# Designing a nanobody against a DUF6894 protein

The target is a DUF6894 domain-containing protein from Sphingomonadales.

Target sequence: MMPAFYFHLRGDEYHVPDLTGQEWPDEMEARREAERLAAELVDTARLAGGLPRGGTIEVLDADQRPILTLPLQSGERK

Starting nanobody, numbered sequentially along the chain: DVQLQESGGGLVQAGGSLRLSCAASGSTSSIIQRGWWRQAPGKEREFVARIFSGGGTELADSVKGRFTISIDSAENTLALQMNRLKPEDTAVYYCFALTYAIYWGQGTQVTVSS

Backbone model:
């Protein structure tokens, strides 16, 4: 059984908890998924006017231990 | 997935008001922001207003003071109150919602005559 990870979106303007989680073999694969999700969200959000500054993806494991906090605006233009 | 259903468009005289609605269904707890864009014939799509899941709002300068955006969370319905309408507000208005993907409504025509 693969461990579960939870990818929460946090920021001053929005809080979107991950109530479902995803199964990944280890923390390294969960980190790669968080990076993919962040890039996808930033790219998609451009179609809707972008994201507010200061947002993050916060990744927790099944024991609520923090694995990674990744800024959602790390791919800002220029 | 999120499904969006718009209503409330129509024909109105300049100076009048309309209220657009956008009912959302599906994975609505995953919505980061939602709002409205509009497109007049022969023009690029234009931002109108958005509201974030935390409650903050942004409006385009061209509609500030005239339009108000809100959500009725009990009904999961986005609203755009449009007051003091002008002929230049004539456009198809599209509701959108952002998760990790972007979802658009079908569009509703707003026509403002003199």
């Amino acid at each position: 059984m693969m461990p579960a990870f939870y990818f929460h979106l946090r920021g001053d303007e929005y809080h979107v908890p991950d109530l479902t989680g995803q199964e990944w073999p280890d923390e390294m694969e969960a980190r790669r998924e968080a990076e993919r999700l962040a890039a996808e969200l930033v790219d998609t959000a451009r179609l809707a006017g972008g994201l507010p500054r200061g947002g993050t993806i916060e990744v927790l494991d099944a024991d609520q231990r923090p694995i990674l906090t990744l800024p959602l605006q790390s791919g800002e233009r220029k | 997935d999120v499904q969006l259903q718009e209503s409330g468009g129509g024909l109105v005289q300049a100076g009048g008001s309309l209220r657009l609605s956008c009912a959302a269904s599906g994975s609505t707890s995953s919505i980061i922001q939602r709002g409205w864009w509009r497109q007049a014939p022969g023009k690029e799509r234009e931002f109108v207003a958005r509201i974030f899941s935390g409650g903050g709002t942004e409006l385009a300068d061209s509609v500030k003071g005239r339009f108000t955006i809100s959500i009725d969370s009990a009904e999961n319905t986005l609203a755009l109150q449009m007051n003091r309408l002008k002929p230049e507000d004539t456009a198809v208005y599209y509701c959108f919602a952002l998760t990790y993907a972007i979802y658009w409504g079908q569009g509703t025509q707003v026509t403002v005559s003199s």

All structures and binding outcomes here are computed, and none is measured.

## Design 1

The binder's I102, in CDR3, rests against target T44, L47 and A48. Does I102->M gain or lose affinity compared with the template, our best design so far?

It loses predicted affinity. Methionine keeps L47 and A48 but gives up T44, suggesting that branched isoleucine fits this helix surface better.

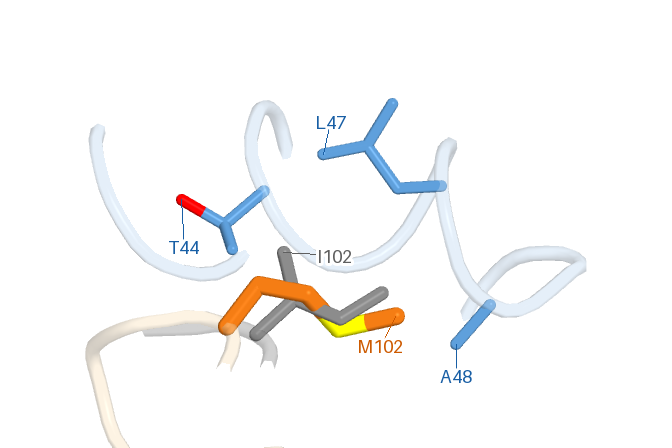
I102->M beside target T44, L47 and A48, with the old side chain gray, the new one orange and the target's residues blue. The close-ups each come from a single predicted structure, whose polar contacts are dashed; the discussion ignores those that don't recur across predictions.

## Design 2

In CDR2, F52 lies against target E13 and P52, while S53 skims target residues 13–16. In CDR3, L98 meets target L41, T44 and A45. Which binds more strongly, the template or a variant with F52->I, S53->N and L98->N?

The template, by a wide predicted margin. The variant has no reliable placement, though polar asparagine is plausibly a poor substitute for leucine against a largely nonpolar patch.

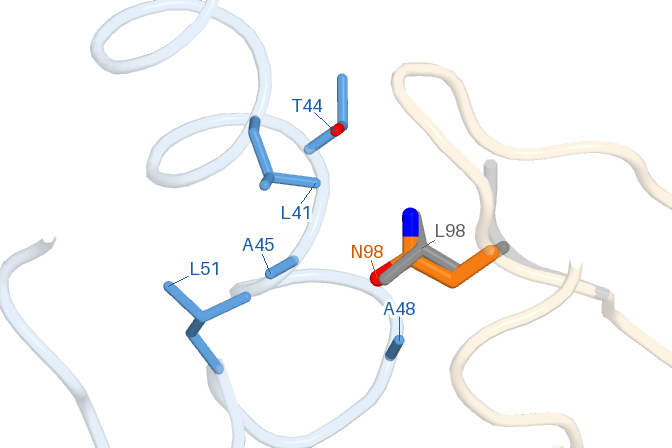
L98->N near target L41, T44 and A45.

## Design 3

I32, in CDR1, nestles against target L9, Y14 and L41. After I32->V, with F52->L and L98->F at the contacts just described, how well does the nanobody bind?

Far less well, according to the prediction, and its position is uncertain. All three residues remain hydrophobic, so shape may matter as well as greasiness.

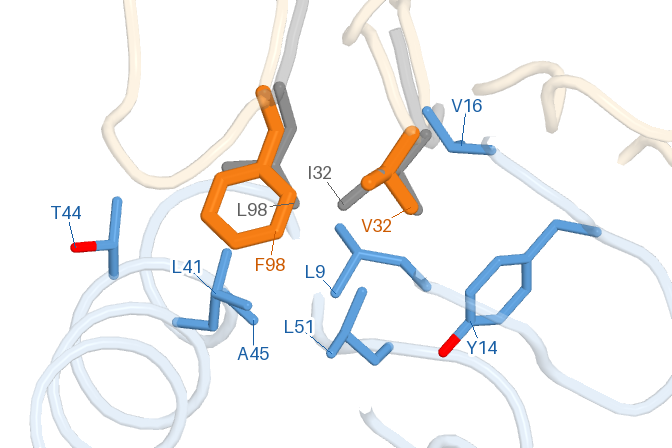
L98->F and I32->V near target L9, Y14, L41 and A45.

## Design 4

Y100, in CDR3, touches target L9, L37 and L41, and its backbone hydrogen-bonds to target T44. How would binding shift with Y100->F, plus F52->M and S53->G beside the target's E13 loop?

It is predicted to weaken sharply. No dependable complex emerges, and the three effects cannot be separated.

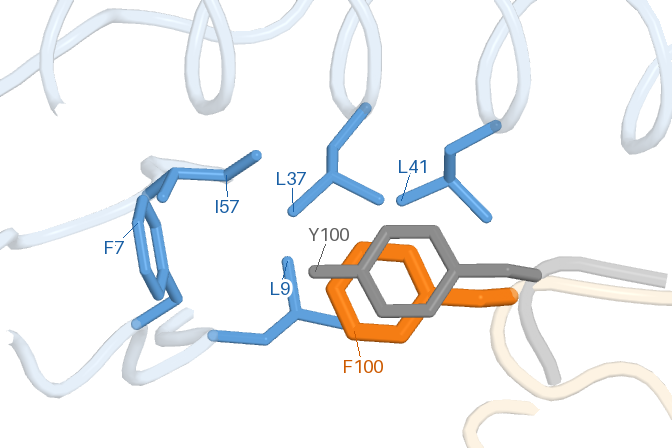
Y100->F near target L9, L37 and L41.

## Design 5

The binder's I32, L98 and Y100 all contact target L41. What happens to predicted affinity with I32->K, L98->T and Y100->F?

It falls steeply, with no trustworthy binding geometry. Putting a charge and a small polar residue against this hydrophobic patch is a plausible cause.

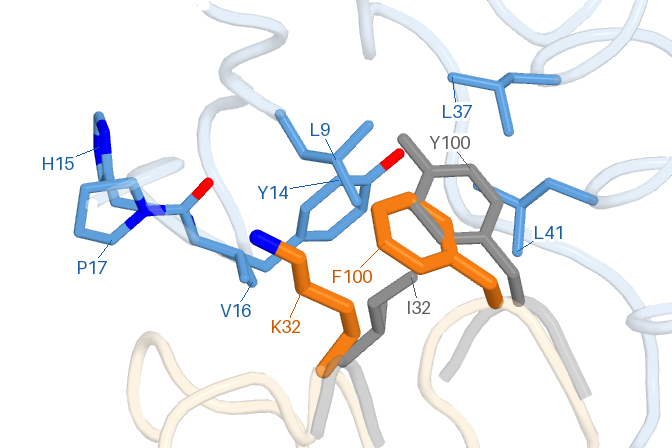
Y100->F and I32->K, overlaid on the template's pose, near target L9, Y14 and L41.

## Design 6

The binder's S53 only brushes target E13, Y14, H15 and V16. Does S53->N alone strengthen, weaken or preserve binding?

It strengthens binding, by this estimate. Asparagine lies against target Y14 and hydrogen-bonds to the H15 backbone, its longer polar side chain apparently suiting this loop. N53 joins the template.

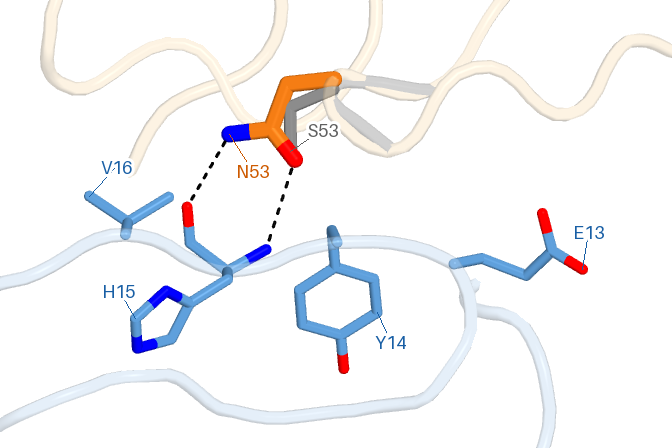
S53->N beside target E13, Y14, H15 and V16.

## Design 7

Y100 still contacts target L9, L37 and L41, with a backbone hydrogen bond to T44. Does Y100->F alone gain or lose affinity?

It loses predicted affinity. The ring keeps all three leucines, but the bond to T44 disappears. That bond came from the backbone, so removing the hydroxyl presumably affects it indirectly.

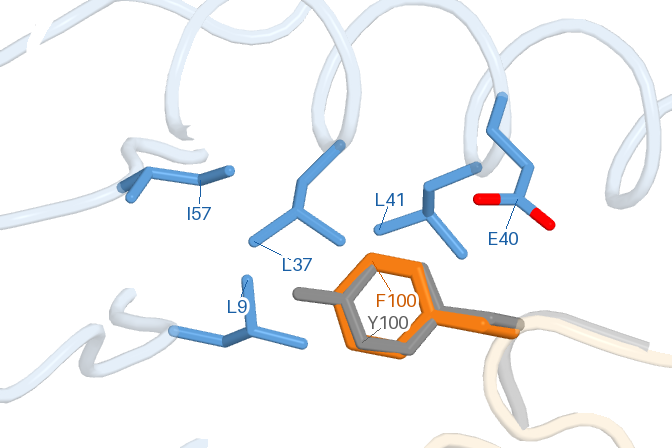
Y100->F near target L9, L37 and L41.

## Design 8

G56, in CDR2, grazes target E13. In CDR3, F96 touches target A48, and I102 covers T44, L47 and A48. How does a variant with G56->E, F96->Y and I102->D rank against the template?

The template is predicted to bind far more strongly, and the variant cannot be placed reliably. One new acid near E13 and another facing a nonpolar surface could both be costly.

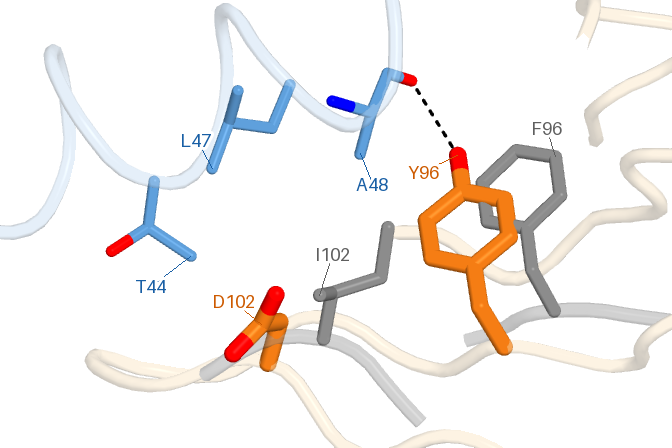
I102->D and F96->Y near target T44, L47 and A48.

## Design 9

G54, in CDR2, shares a backbone-to-backbone hydrogen bond with target E13. After G54->F, how well does the nanobody bind?

Much less well, the prediction suggests. Without a credible pose the cause is unclear, but a rigid, bulky ring may not fit where the backbones meet.

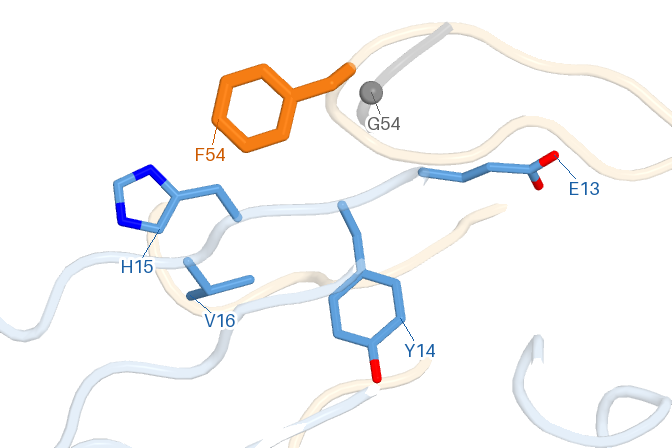
G54->F beside target E13, Y14, H15 and V16.

## Design 10

T99, in CDR3, scarcely reaches target L41, while Y100 contacts L9, L37, L41 and T44. How would binding shift with T99->Y and Y100->M?

It is expected to weaken greatly, and the docking is uncertain. Moving the ring one position along might disrupt the loop's fit.

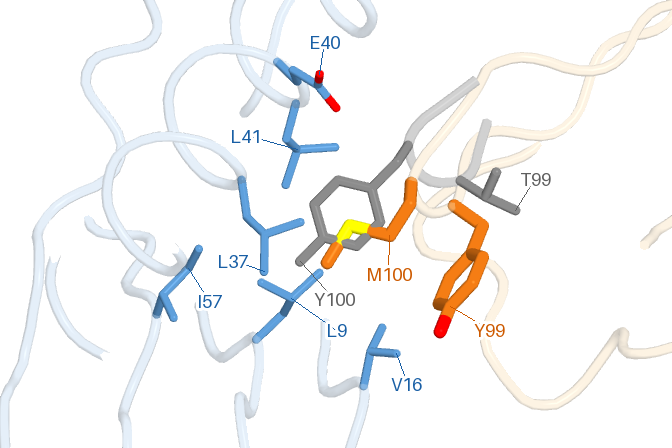
Y100->M and T99->Y near target L9, L37 and L41.

## Design 11

G55, in CDR2, has only glancing contact with target E13. What does G55->T do to predicted affinity?

It falls. Threonine remains marginal to the interface, and the binder's G56 even gains a backbone hydrogen bond to E13. The contacts do not explain the loss, though the loop may favor glycine's flexibility.

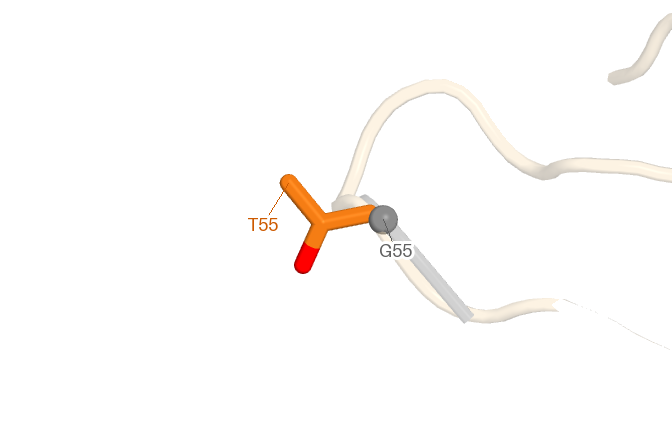
G55->T, with no target residue near enough to be drawn.

## Design 12

S30, in CDR1, brushes target V16. G54 bonds to the target's E13 backbone, and Y100 contacts its three leucines and T44. Do S30->R, G54->K and Y100->R strengthen, weaken or preserve binding?

They strengthen it, by this estimate, and all three enter the template. R30 hydrogen-bonds to target T20. K54 keeps the E13 bond, adds one to the target's G11 backbone and lies along E13 and Y14. Of tyrosine's contacts, R100 retains only L37.

Flexible, positive side chains may suit nearby target acids such as E13 and D18, but no single mutation can take the credit.

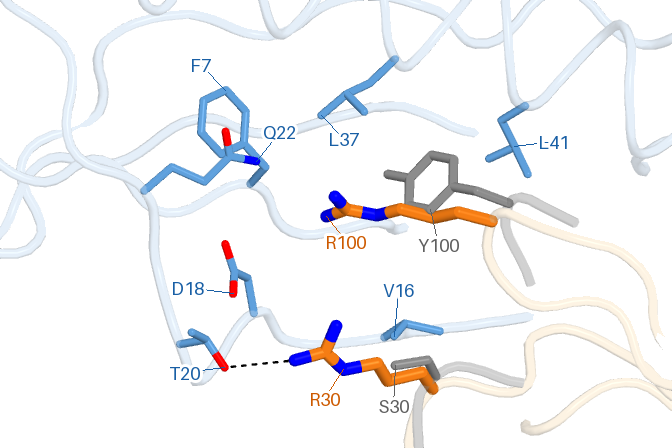
Y100->R and S30->R near target V16, D18, T20 and L37.

## Design 13

N53 contacts target Y14 and H15, K54 engages G11, E13 and Y14, and R100 touches L37. Do the reversions N53->S, K54->G and R100->Y gain or lose affinity?

They lose a great deal of predicted affinity. Tyrosine recovers its old contacts and the H15 and E13 bonds survive, but positions 53 and 54 give up the G11 bond and their packing against the loop. R30 remains, so it appears insufficient by itself.

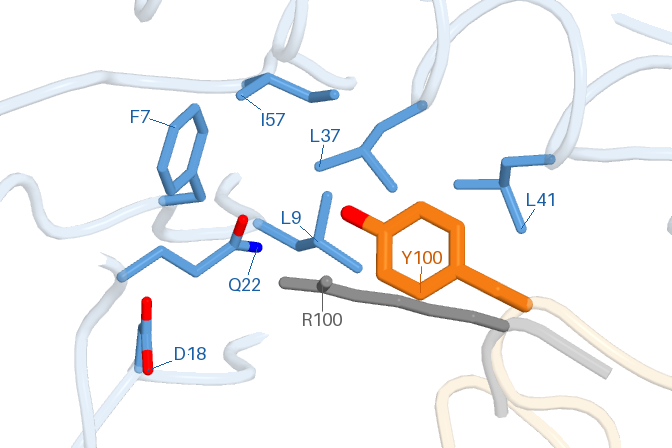
R100->Y near target L9, D18, L37 and L41.

## Design 14

The binder's F52 sits against target E13 and P52. Which binds more strongly, the F52->E variant or the template?

The template is far stronger in the prediction. Glutamate touches target E13 and Y14 but leaves P52, and K54 loses its G11 bond. The binder's F47 and R50 gain contacts with target G49 and G50, respectively, but R50 also nears the target's positive R53. Like-charge repulsion and the lost ring–proline contact probably outweigh those gains.

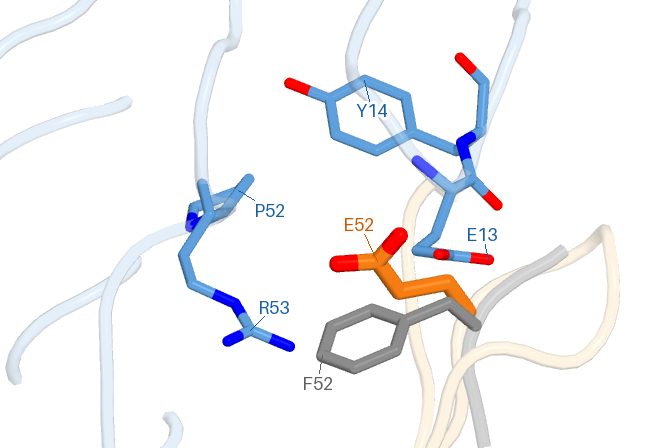
F52->E near target E13, Y14, P52 and R53.

## Design 15

R50, in CDR2, hydrogen-bonds to the backbone of target G50, and R100 touches target L37. After R50->T and R100->V, how well does the nanobody bind?

Much less well, by prediction. Threonine loses the bond and only grazes target A48. Valine trades L37 for target E40 and makes a backbone hydrogen bond to T44. Both positions may need arginine's reach or charge, though neither is tested alone.

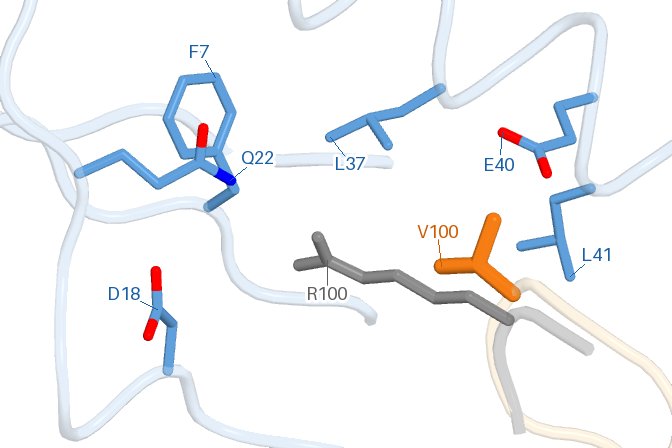
R100->V near target L37, E40 and L41.

## Design 16

R50 bonds to target G50, G56 skims E13, and L98 now contacts T44 and A45. How would binding shift with R50->F, G56->N and L98->I?

It is predicted to weaken markedly, leaving no convincing pose. Phenylalanine cannot supply arginine's side-chain hydrogen bond, which may be part of the cost.

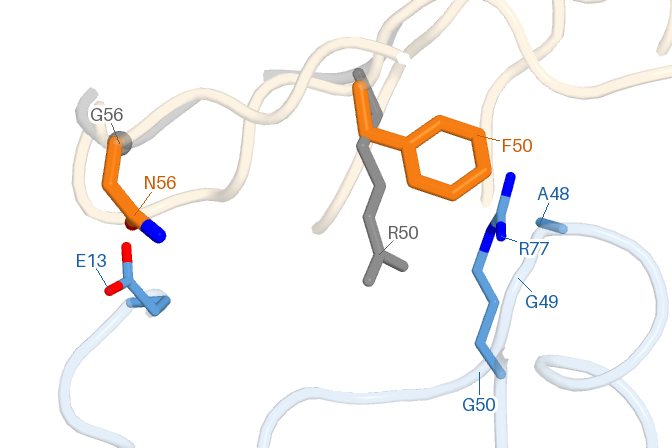
R50->F and G56->N, overlaid on the template's pose, near target E13, A48, G49 and G50.

## Design 17

I32 contacts target L9, Y14 and L41, and F52 contacts target E13 and P52. How does predicted affinity change with I32->L and F52->Y?

It falls. Tyrosine keeps both partners, but leucine exchanges L41 for V16, and R50's hydrogen bond moves from the target's G50 backbone to A48. Isoleucine's shape may bridge to the helix better, although either mutation could be responsible.

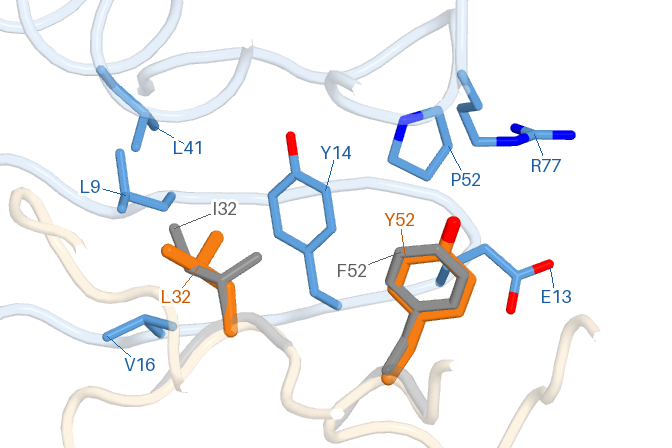
I32->L and F52->Y near target L9, E13, Y14, L41 and P52.

## Design 18

G56 lightly touches target E13, and F96 rests on target A48. Do G56->S and F96->L strengthen, weaken or preserve binding?

They strengthen it, by this estimate, and both join the template. Each keeps its predecessor's contact, so the visible changes lie elsewhere. The binder's Q33 switches its hydrogen bond from the target's G50 backbone to A48, R50 adds an A48 backbone bond and contact with G49, and L98 leaves T44. The smaller leucine may let the helix end settle closer, but serine could also contribute.

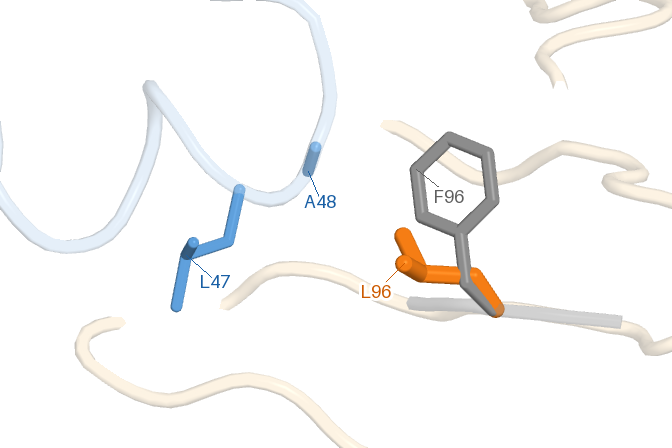
F96->L beside target L47 and A48.

## Design 19

L98 now rests on target A45, and T99 just reaches target L41. Do L98->V and T99->E gain or lose affinity?

They lose predicted affinity. Valine merely grazes target T44, A45 and A48, and glutamate skims L41 and T44. R30 gains contact with target V16 and R100 a backbone bond to T44, but I32 loses L41 and R50 its A48 bond. Valine may be too short to seat the helix, and glutamate may suit this mostly nonpolar face poorly.

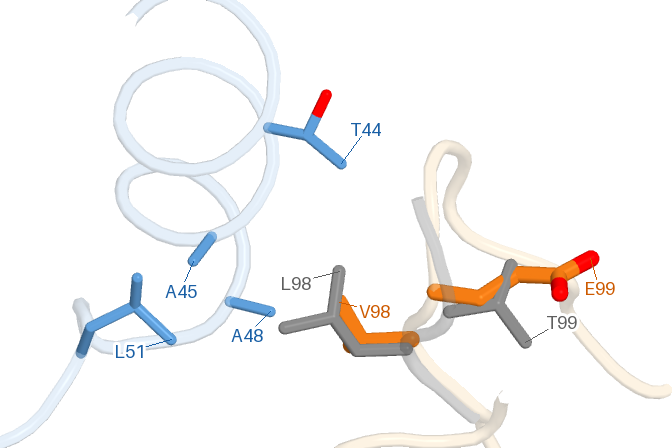
L98->V and T99->E near target T44, A45 and A48.

## What the target wants from a binder

Design 18 is the best overall and is predicted to bind far better than the start, with a confidently modelled interface. It carries S30->R, S53->N, G54->K, G56->S, F96->L and Y100->R.

Final sequence: DVQLQESGGGLVQAGGSLRLSCAASGSTSRIIQRGWWRQAPGKEREFVARIFNKGSTELADSVKGRFTISIDSAENTLALQMNRLKPEDTAVYYCLALTRAIYWGQGTQVTVSS

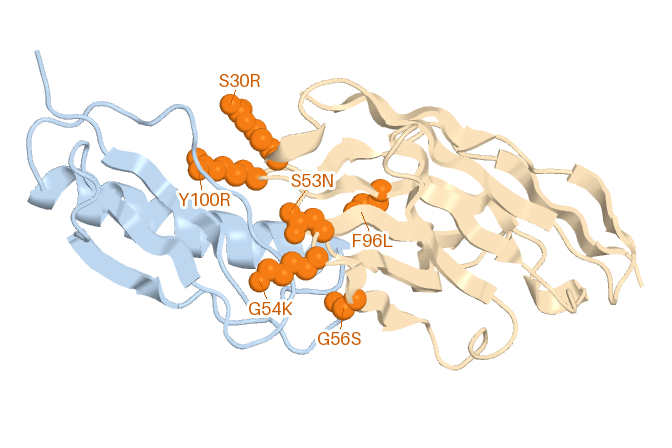
The final complex, with the target pale blue, the binder pale orange and the side chains that differ from the start as orange spheres.

The predictions favor well-fitted nonpolar side chains against the target's helix. The binder's I32 bridges target L9, Y14 and L41, L98 meets A45, and I102 covers T44, L47 and A48. Its L96 and framework W37 also rest on A48.

Exposed target backbone favors hydrogen-bond donors. The binder's Q33 and long R50 engage the helix end at A48–G50, while N53 and flexible K54 hold the G11–H15 loop. Phenylalanine is preferred at binder position 52, against target E13 and P52. R30, S56 and R100 belong to favored combinations, but their individual value is unresolved.

The predictions argue against an acid at binder position 52, a bulky ring at 54 and threonine at 55. Less certainly, they discourage replacing R50 or putting polar residues at 32, 98 and 102. Even conservative swaps at those three hydrophobic positions appear only in designs with weaker predicted binding.